# Mutating a nanobody against a Barstar family protein

The target was a Barstar family protein from Mycobacteriales.

Target sequence: MSALRARLQDTGYVVRDVRAAKMTTVAGVFDEFAAALQFPFYFGENKDAFDECLADLDDFVGLAFGYVVMVRDAELLLAAEPQQRVWFFDAMDCAARVWAARPTPIAFRVVLQGVPARIRQGFSGEDLPTLRLPS

Starting nanobody, numbered sequentially along the chain: QVQLVESGGGSVQAGGSLRLSCAASGVTVSEYRMGWFRQAPGKQREFVAAIFRGDGPAYYADSVKGRFTITRDNAKNTMYLQMDSLKPEDTAVYYCNARRIDRYAPYEDYWGQGTQVTVSS

A model of the two together, with the target as the first chain:
Amino acid sequence: MSALRARLQDTGYVVRDVRAAKMTTVAGVFDEFAAALQFPFYFGENKDAFDECLADLDDFVGLAFGYVVMVRDAELLLAAEPQQRVWFFDAMDCAARVWAARPTPIAFRVVLQGVPARIRQGFSGEDLPTLRLPS
Amino acid sequence: QVQLVESGGGSVQAGGSLRLSCAASGVTVSEYRMGWFRQAPGKQREFVAAIFRGDGPAYYADSVKGRFTITRDNAKNTMYLQMDSLKPEDTAVYYCNARRIDRYAPYEDYWGQGTQVTVSS
């Protein structure tokens, strides 16, 4: 993973870590993402505001060739609210779609670290653990 | 159909003021996150200021906080950027931007053509 981070940063990606241990609830997701991606301090802690901030990363962390969110200990993600995991991955898919729709497409990707094989099988139909470089 | 037209750019000496306007058509400015970006020659475009849709607050890049003020006039369907205490490093083309996101609809991201601001010492 550190070799992947170094390669991404060398190619002009913004790479940020989030700790699933701090994101066992939706409120924790909001707090951890706001810190990692520099959402404004008046960020309304709700799902609509979260979607908007993920679409405005160039306001906060600057324009990049791509954005990568590294989720450490991903098995803990929303462990206190597991029904919210669908919401989370829908939000990540929405962010990826938004950035890909730019005239010069920009990658938005989530890398799950420490995910057991069972959890990865639940996501195998999506390219979330696969990094895509900008074309 | 959608059109964002910037005006109010020009040349001014350091310490001076300018007011940029962004007149919108094909969109209602209160329904969008409205913002200003700028690009100096040979540099990447950078964020300046934005205002959340509806009655949401404005927010600013650190380099312009306290000097620039973004406002929205819904009756004129126009956004403004009041730029005070201008510095030579504010010299750039300033772009108006309108964004709206919906999880299940196409992303909307509209840009104006830009207006030149030149600040001489």

Every structure and binding outcome here was computed, and nothing was measured.

## CDR2 and the target's Y42

The first mutant, A58V in the nanobody's CDR2, was predicted to be strongly deleterious. The alanine had only grazed the target's Y42, yet with valine the nanobody could not be placed reliably on the target. So faint a contact does not explain the loss, though a branched side chain may have fitted poorly within the nanobody itself.

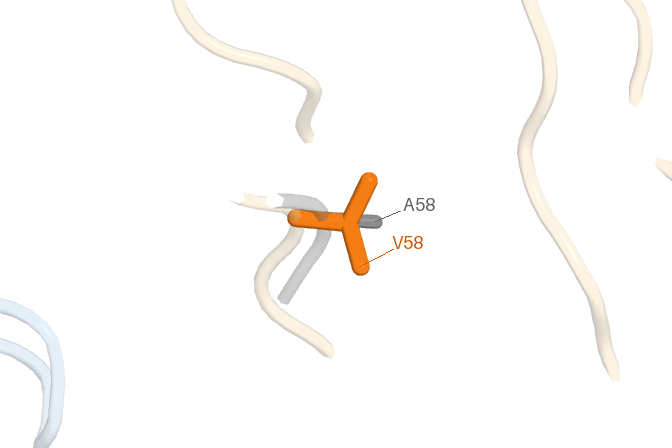
A58V, with the old side chain in gray and the new one in orange; target residues, blue in close-ups, are too distant to appear here. Dashes in these pictures mark polar contacts in a single prediction; some don't hold up in repeat predictions, and the text doesn't count them.

Next door, Y59N was predicted to be neutral and was not kept. The tyrosine had rested against the target's Y42, D59 and F60 and hydrogen-bonded to that aspartate, whereas asparagine touched only Y42 and hydrogen-bonded to it. Elsewhere, the binder's R33, F37 and F47 lost contacts around target D58 and D59, while its R53, R99 and R103 gained contacts with target D48, E52 and W87, respectively. These shifts may have balanced out.

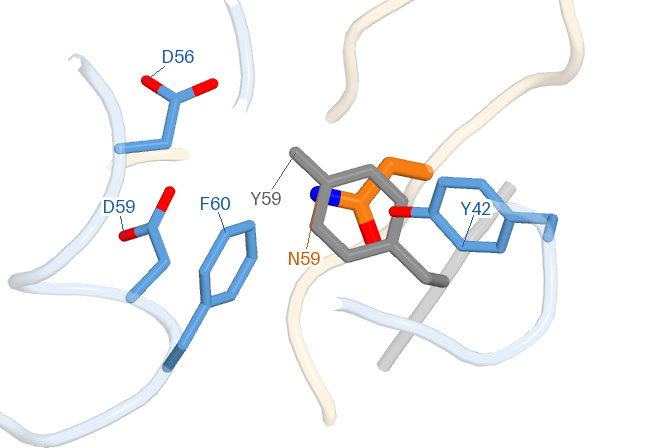
Y59N beside the target's Y42, D56, D59 and F60.

Y59V was computed to be highly unfavorable relative to the starting design, and it yielded no trustworthy complex. Unlike tyrosine and asparagine, valine has no side-chain group for hydrogen bonding, which suggests that polarity mattered more here than size.

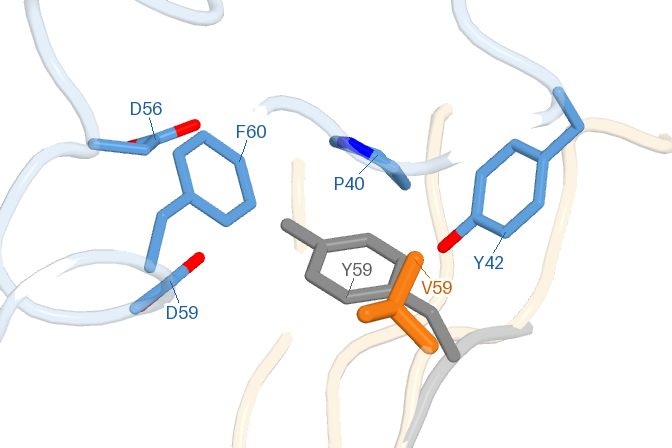
Y59V laid onto the earlier design's pose, with the target's P40, Y42, D56, D59 and F60.

## CDR3 and CDR1 against the target's helices

In CDR3, A105F was predicted to be deleterious. The alanine had hydrogen-bonded through its backbone to the target's R97, and with phenylalanine the binding mode became uncertain. A backbone bond needs no particular side chain, so the effect may have been indirect, with the bulky ring altering the loop's shape.

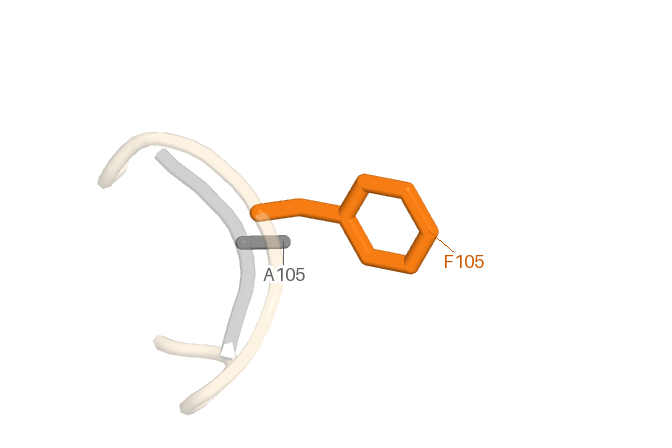
A105F, with no target residue near enough to be drawn.

The CDR1 mutation R33L was computed to be very unfavorable. The arginine had formed salt bridges with the target's D56 and D59, and the mutant found no dependable docking arrangement. Leucine offers nothing to a carboxylate, so the loss of charge pairing was the likely cause.

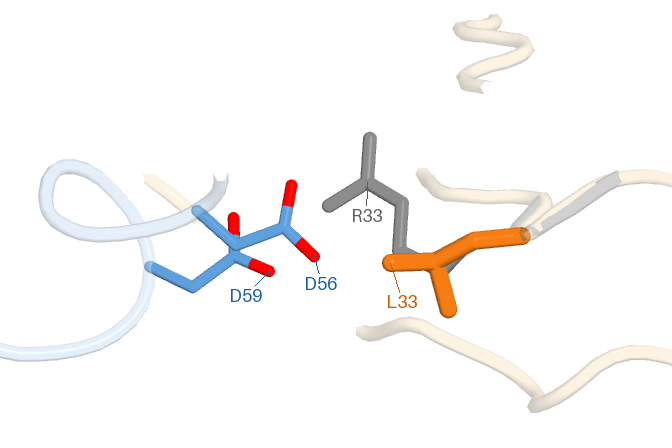
R33L superimposed on the earlier design's pose, next to the target's D56 and D59.

## Around the target's E52 and Y42

F52R, in CDR2, was predicted to be beneficial, and this mutant replaced the starting nanobody as the best design so far. The phenylalanine had leaned on the target's Y42. Arginine preserved that contact and added a salt bridge to target E52, although the binder's I101 lost touch with target C94. Arginine can lie against an aromatic ring while pairing with an acid, and that dual role probably accounted for the gain.

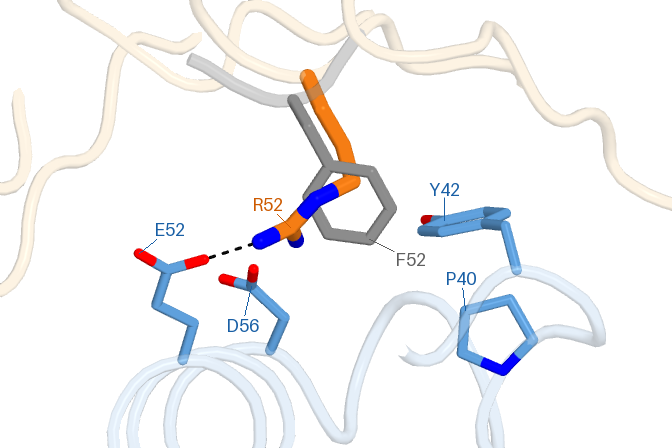
F52R among the target's P40, Y42, E52 and D56.

Added on top of F52R, Y59I was predicted to be strongly deleterious. Isoleucine nestled against the target's P40, F41, Y42 and F60, but the tyrosine's hydrogen bond to target D59 was gone. The binder's P57 also picked up target F41, while its Q44 let go of target L63. As with valine, a branched hydrophobic residue seemed a poor substitute for one able to hydrogen-bond, even with plenty to touch.

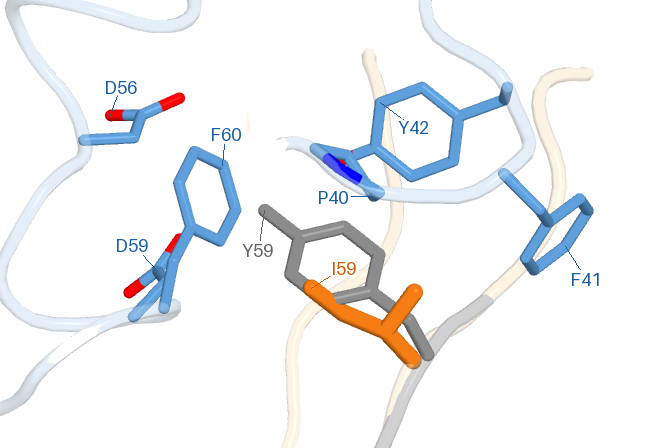
Y59I with the target's P40, F41, Y42, D56, D59 and F60.

## CDR3 between the target's aspartates and V98

Y107L was predicted to be neutral, so the tyrosine stayed. Leucine maintained the contact with the target's V98 but gave up the hydrogen bond to target R102, while the binder's R99 gained one to the backbone of target A55. The tyrosine's hydroxyl appeared dispensable, or at least its loss could be offset.

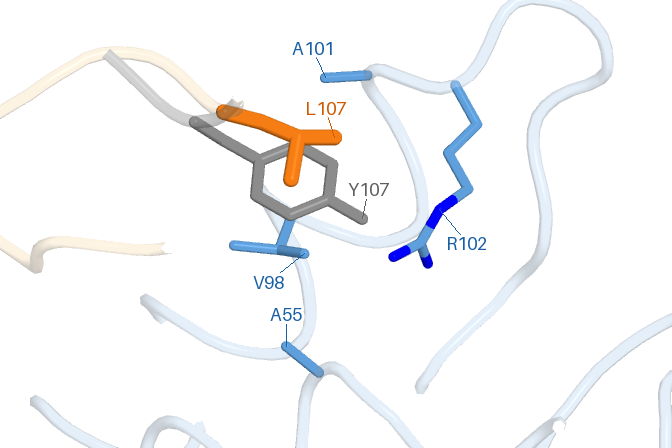
Y107L near the target's A55, V98, A101 and R102.

R99N was computed to be highly unfavorable. The arginine had formed salt bridges with the target's D56, D58 and D59, despite lying near the positive charge of target R102, and asparagine made no lasting contact at all. The binder's R33, F37 and Q44 also lost their hold on target D59, D58 and L63, respectively. New contacts from the binder's R53 to target D48, and from its R103 to target K47 and W87, evidently did not compensate.

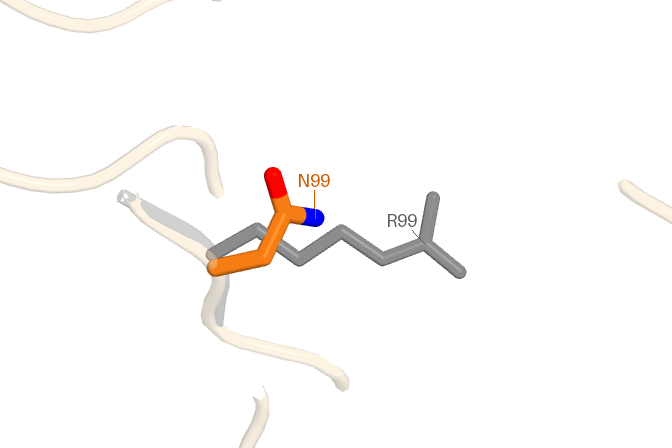
R99N, with the old binder laid onto the new pose and no target residue close enough to show.

I101F was computed to be favorable and joined F52R in the best design so far. The isoleucine had sat against the target's D51, E52, A55 and V98. Phenylalanine retained all of these and also reached target C94, the contact that had disappeared with F52R. The larger ring probably filled the space between these helical stretches more completely.

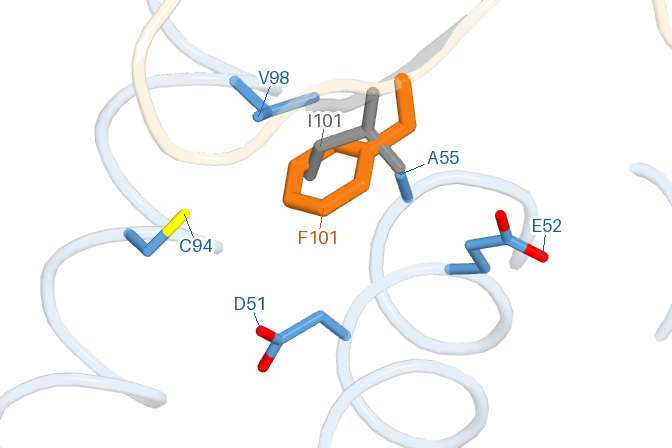
I101F amid the target's D51, E52, A55, C94 and V98.

## CDR2 at the target's aromatic loop

With both mutations in place, P57F was predicted to be deleterious. Proline had touched the target's F41 and Y42, but phenylalanine met only Y42. The binder's R52 also traded its salt bridge with target E52 for a hydrogen bond to the backbone of target Y42. Proline restricts backbone motion, so it may have held CDR2 in a shape that suited both positions.

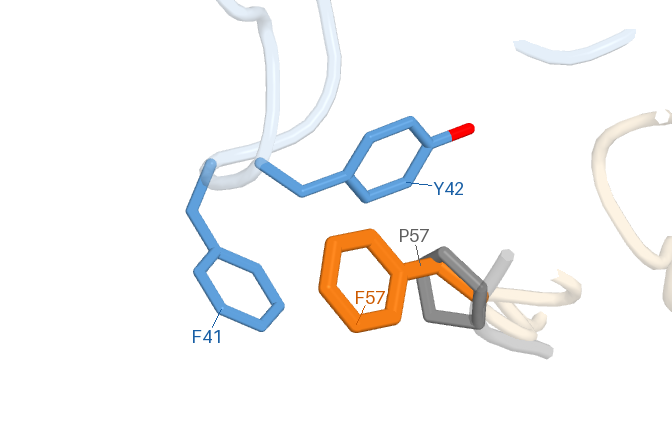
P57F alongside the target's F41 and Y42.

## The target's acidic stretch from E52 to D59

Back in CDR3, R99I was predicted to be severely deleterious. Isoleucine could not reproduce the arginine's salt bridges to the target's D56, D58 and D59, and no convincing complex emerged. Covering clustered carboxylates with a hydrocarbon is generally costly, because they lose water without gaining a partner.

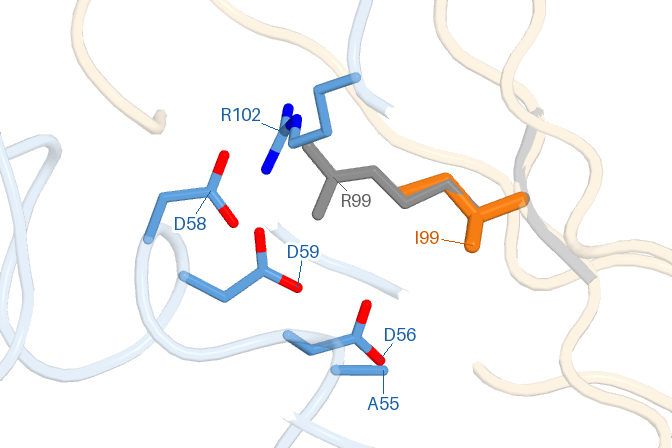
R99I placed on the earlier design's pose, with the target's A55, D56, D58, D59 and R102.

R99V was computed to be very unfavorable too, and the nanobody's placement was again uncertain. A smaller hydrophobic residue did not rescue the position, pointing to the missing salt bridges more than to crowding by isoleucine.

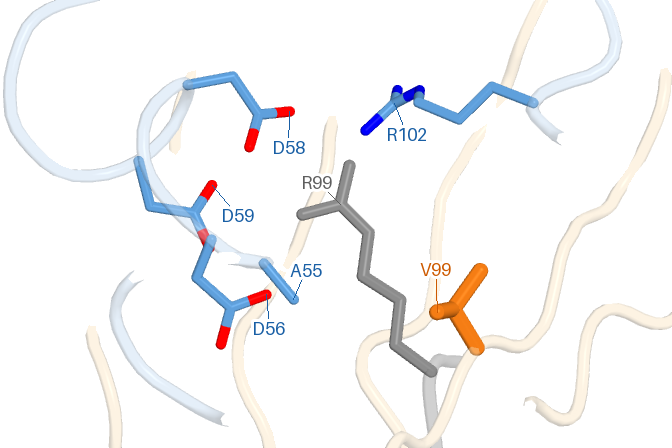
R99V facing the target's A55, D56, D58, D59 and R102.

The charge reversal R99E was predicted to be strongly deleterious, with no reliable bound structure. Glutamate might in principle have paired with the target's R102, but repulsion from the neighboring aspartates presumably outweighed any such attraction.

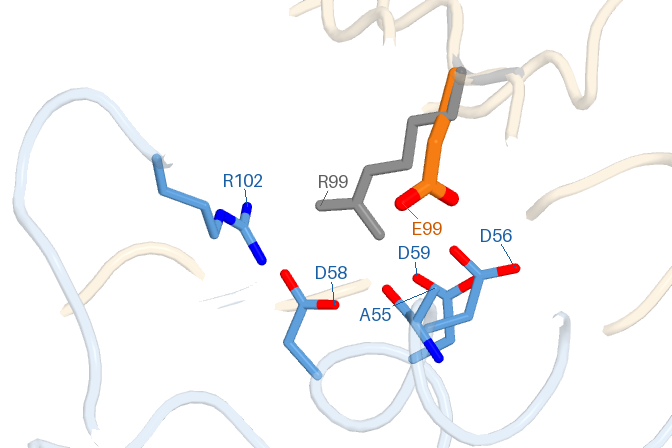
R99E overlaid on the earlier design's pose, near the target's A55, D56, D58, D59 and R102.

In CDR2, R53N was predicted to be beneficial and was carried forward with F52R and I101F. The arginine had formed a salt bridge with the target's E52, while asparagine had no persistent partner, so the contacts alone do not explain the gain. One possibility is that the binder's R52 already served that glutamate, making an adjacent positive charge redundant or repulsive.

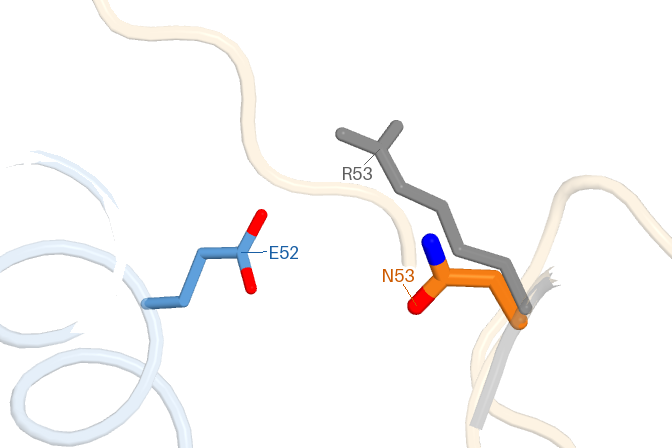
R53N and the target's E52.

Repeated on this updated design, R99N was once more computed to be highly unfavorable. The arginine's salt bridges to the target's aspartates were removed, and this time no credible binding mode remained. The mutations gathered elsewhere had apparently not eased the dependence on that residue.

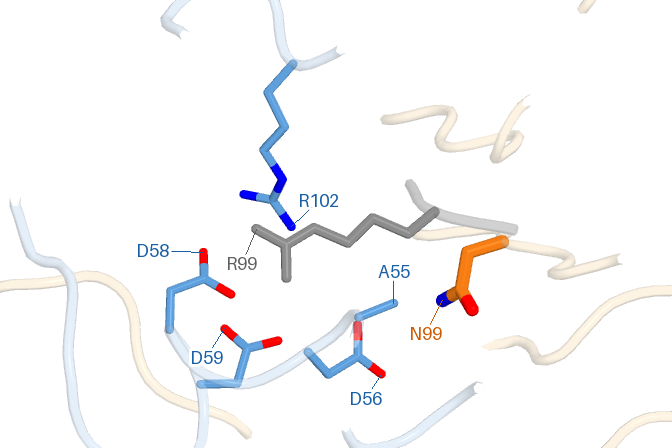
R99N in the design carrying F52R, R53N and I101F, with the target's A55, D56, D58, D59 and R102.

## The interface as a whole

The best design overall combined F52R, R53N and I101F. Together they were predicted to be strongly beneficial relative to the starting nanobody, and the interface was modelled with confidence.

Final sequence: QVQLVESGGGSVQAGGSLRLSCAASGVTVSEYRMGWFRQAPGKQREFVAAIRNGDGPAYYADSVKGRFTITRDNAKNTMYLQMDSLKPEDTAVYYCNARRFDRYAPYEDYWGQGTQVTVSS

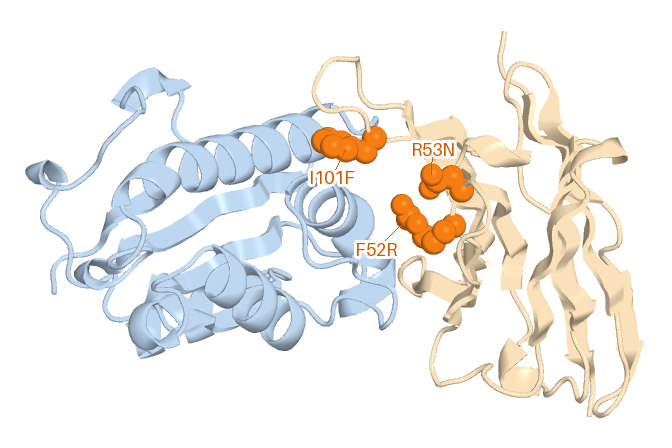
The whole final complex, with the target in pale blue, the binder in pale orange and the side chains that differ from the start as orange spheres.

Above all, the predictions favored positive charge facing the target's D56, D58 and D59. Binder position 99 needed arginine, since polar, hydrophobic and acidic replacements were all very unfavorable, and the binder's R33 did not tolerate leucine. Placement of charge seemed to matter more than its total: arginine helped at binder position 52, where it ultimately met target Y42, E52 and D56, while uncharged asparagine was then preferred at position 53.

Around those charges, the predictions favored an aromatic ring at binder position 101, reaching target C94 and V98, and a hydrogen-bonding tyrosine or asparagine at binder position 59. Proline suited binder position 57 beside the target's aromatic loop, and position 107 accepted either tyrosine or leucine. The binder substitutions to avoid were valine at 58, valine or isoleucine at 59, phenylalanine at 57 or 105, and those that stripped arginine from 33 or 99.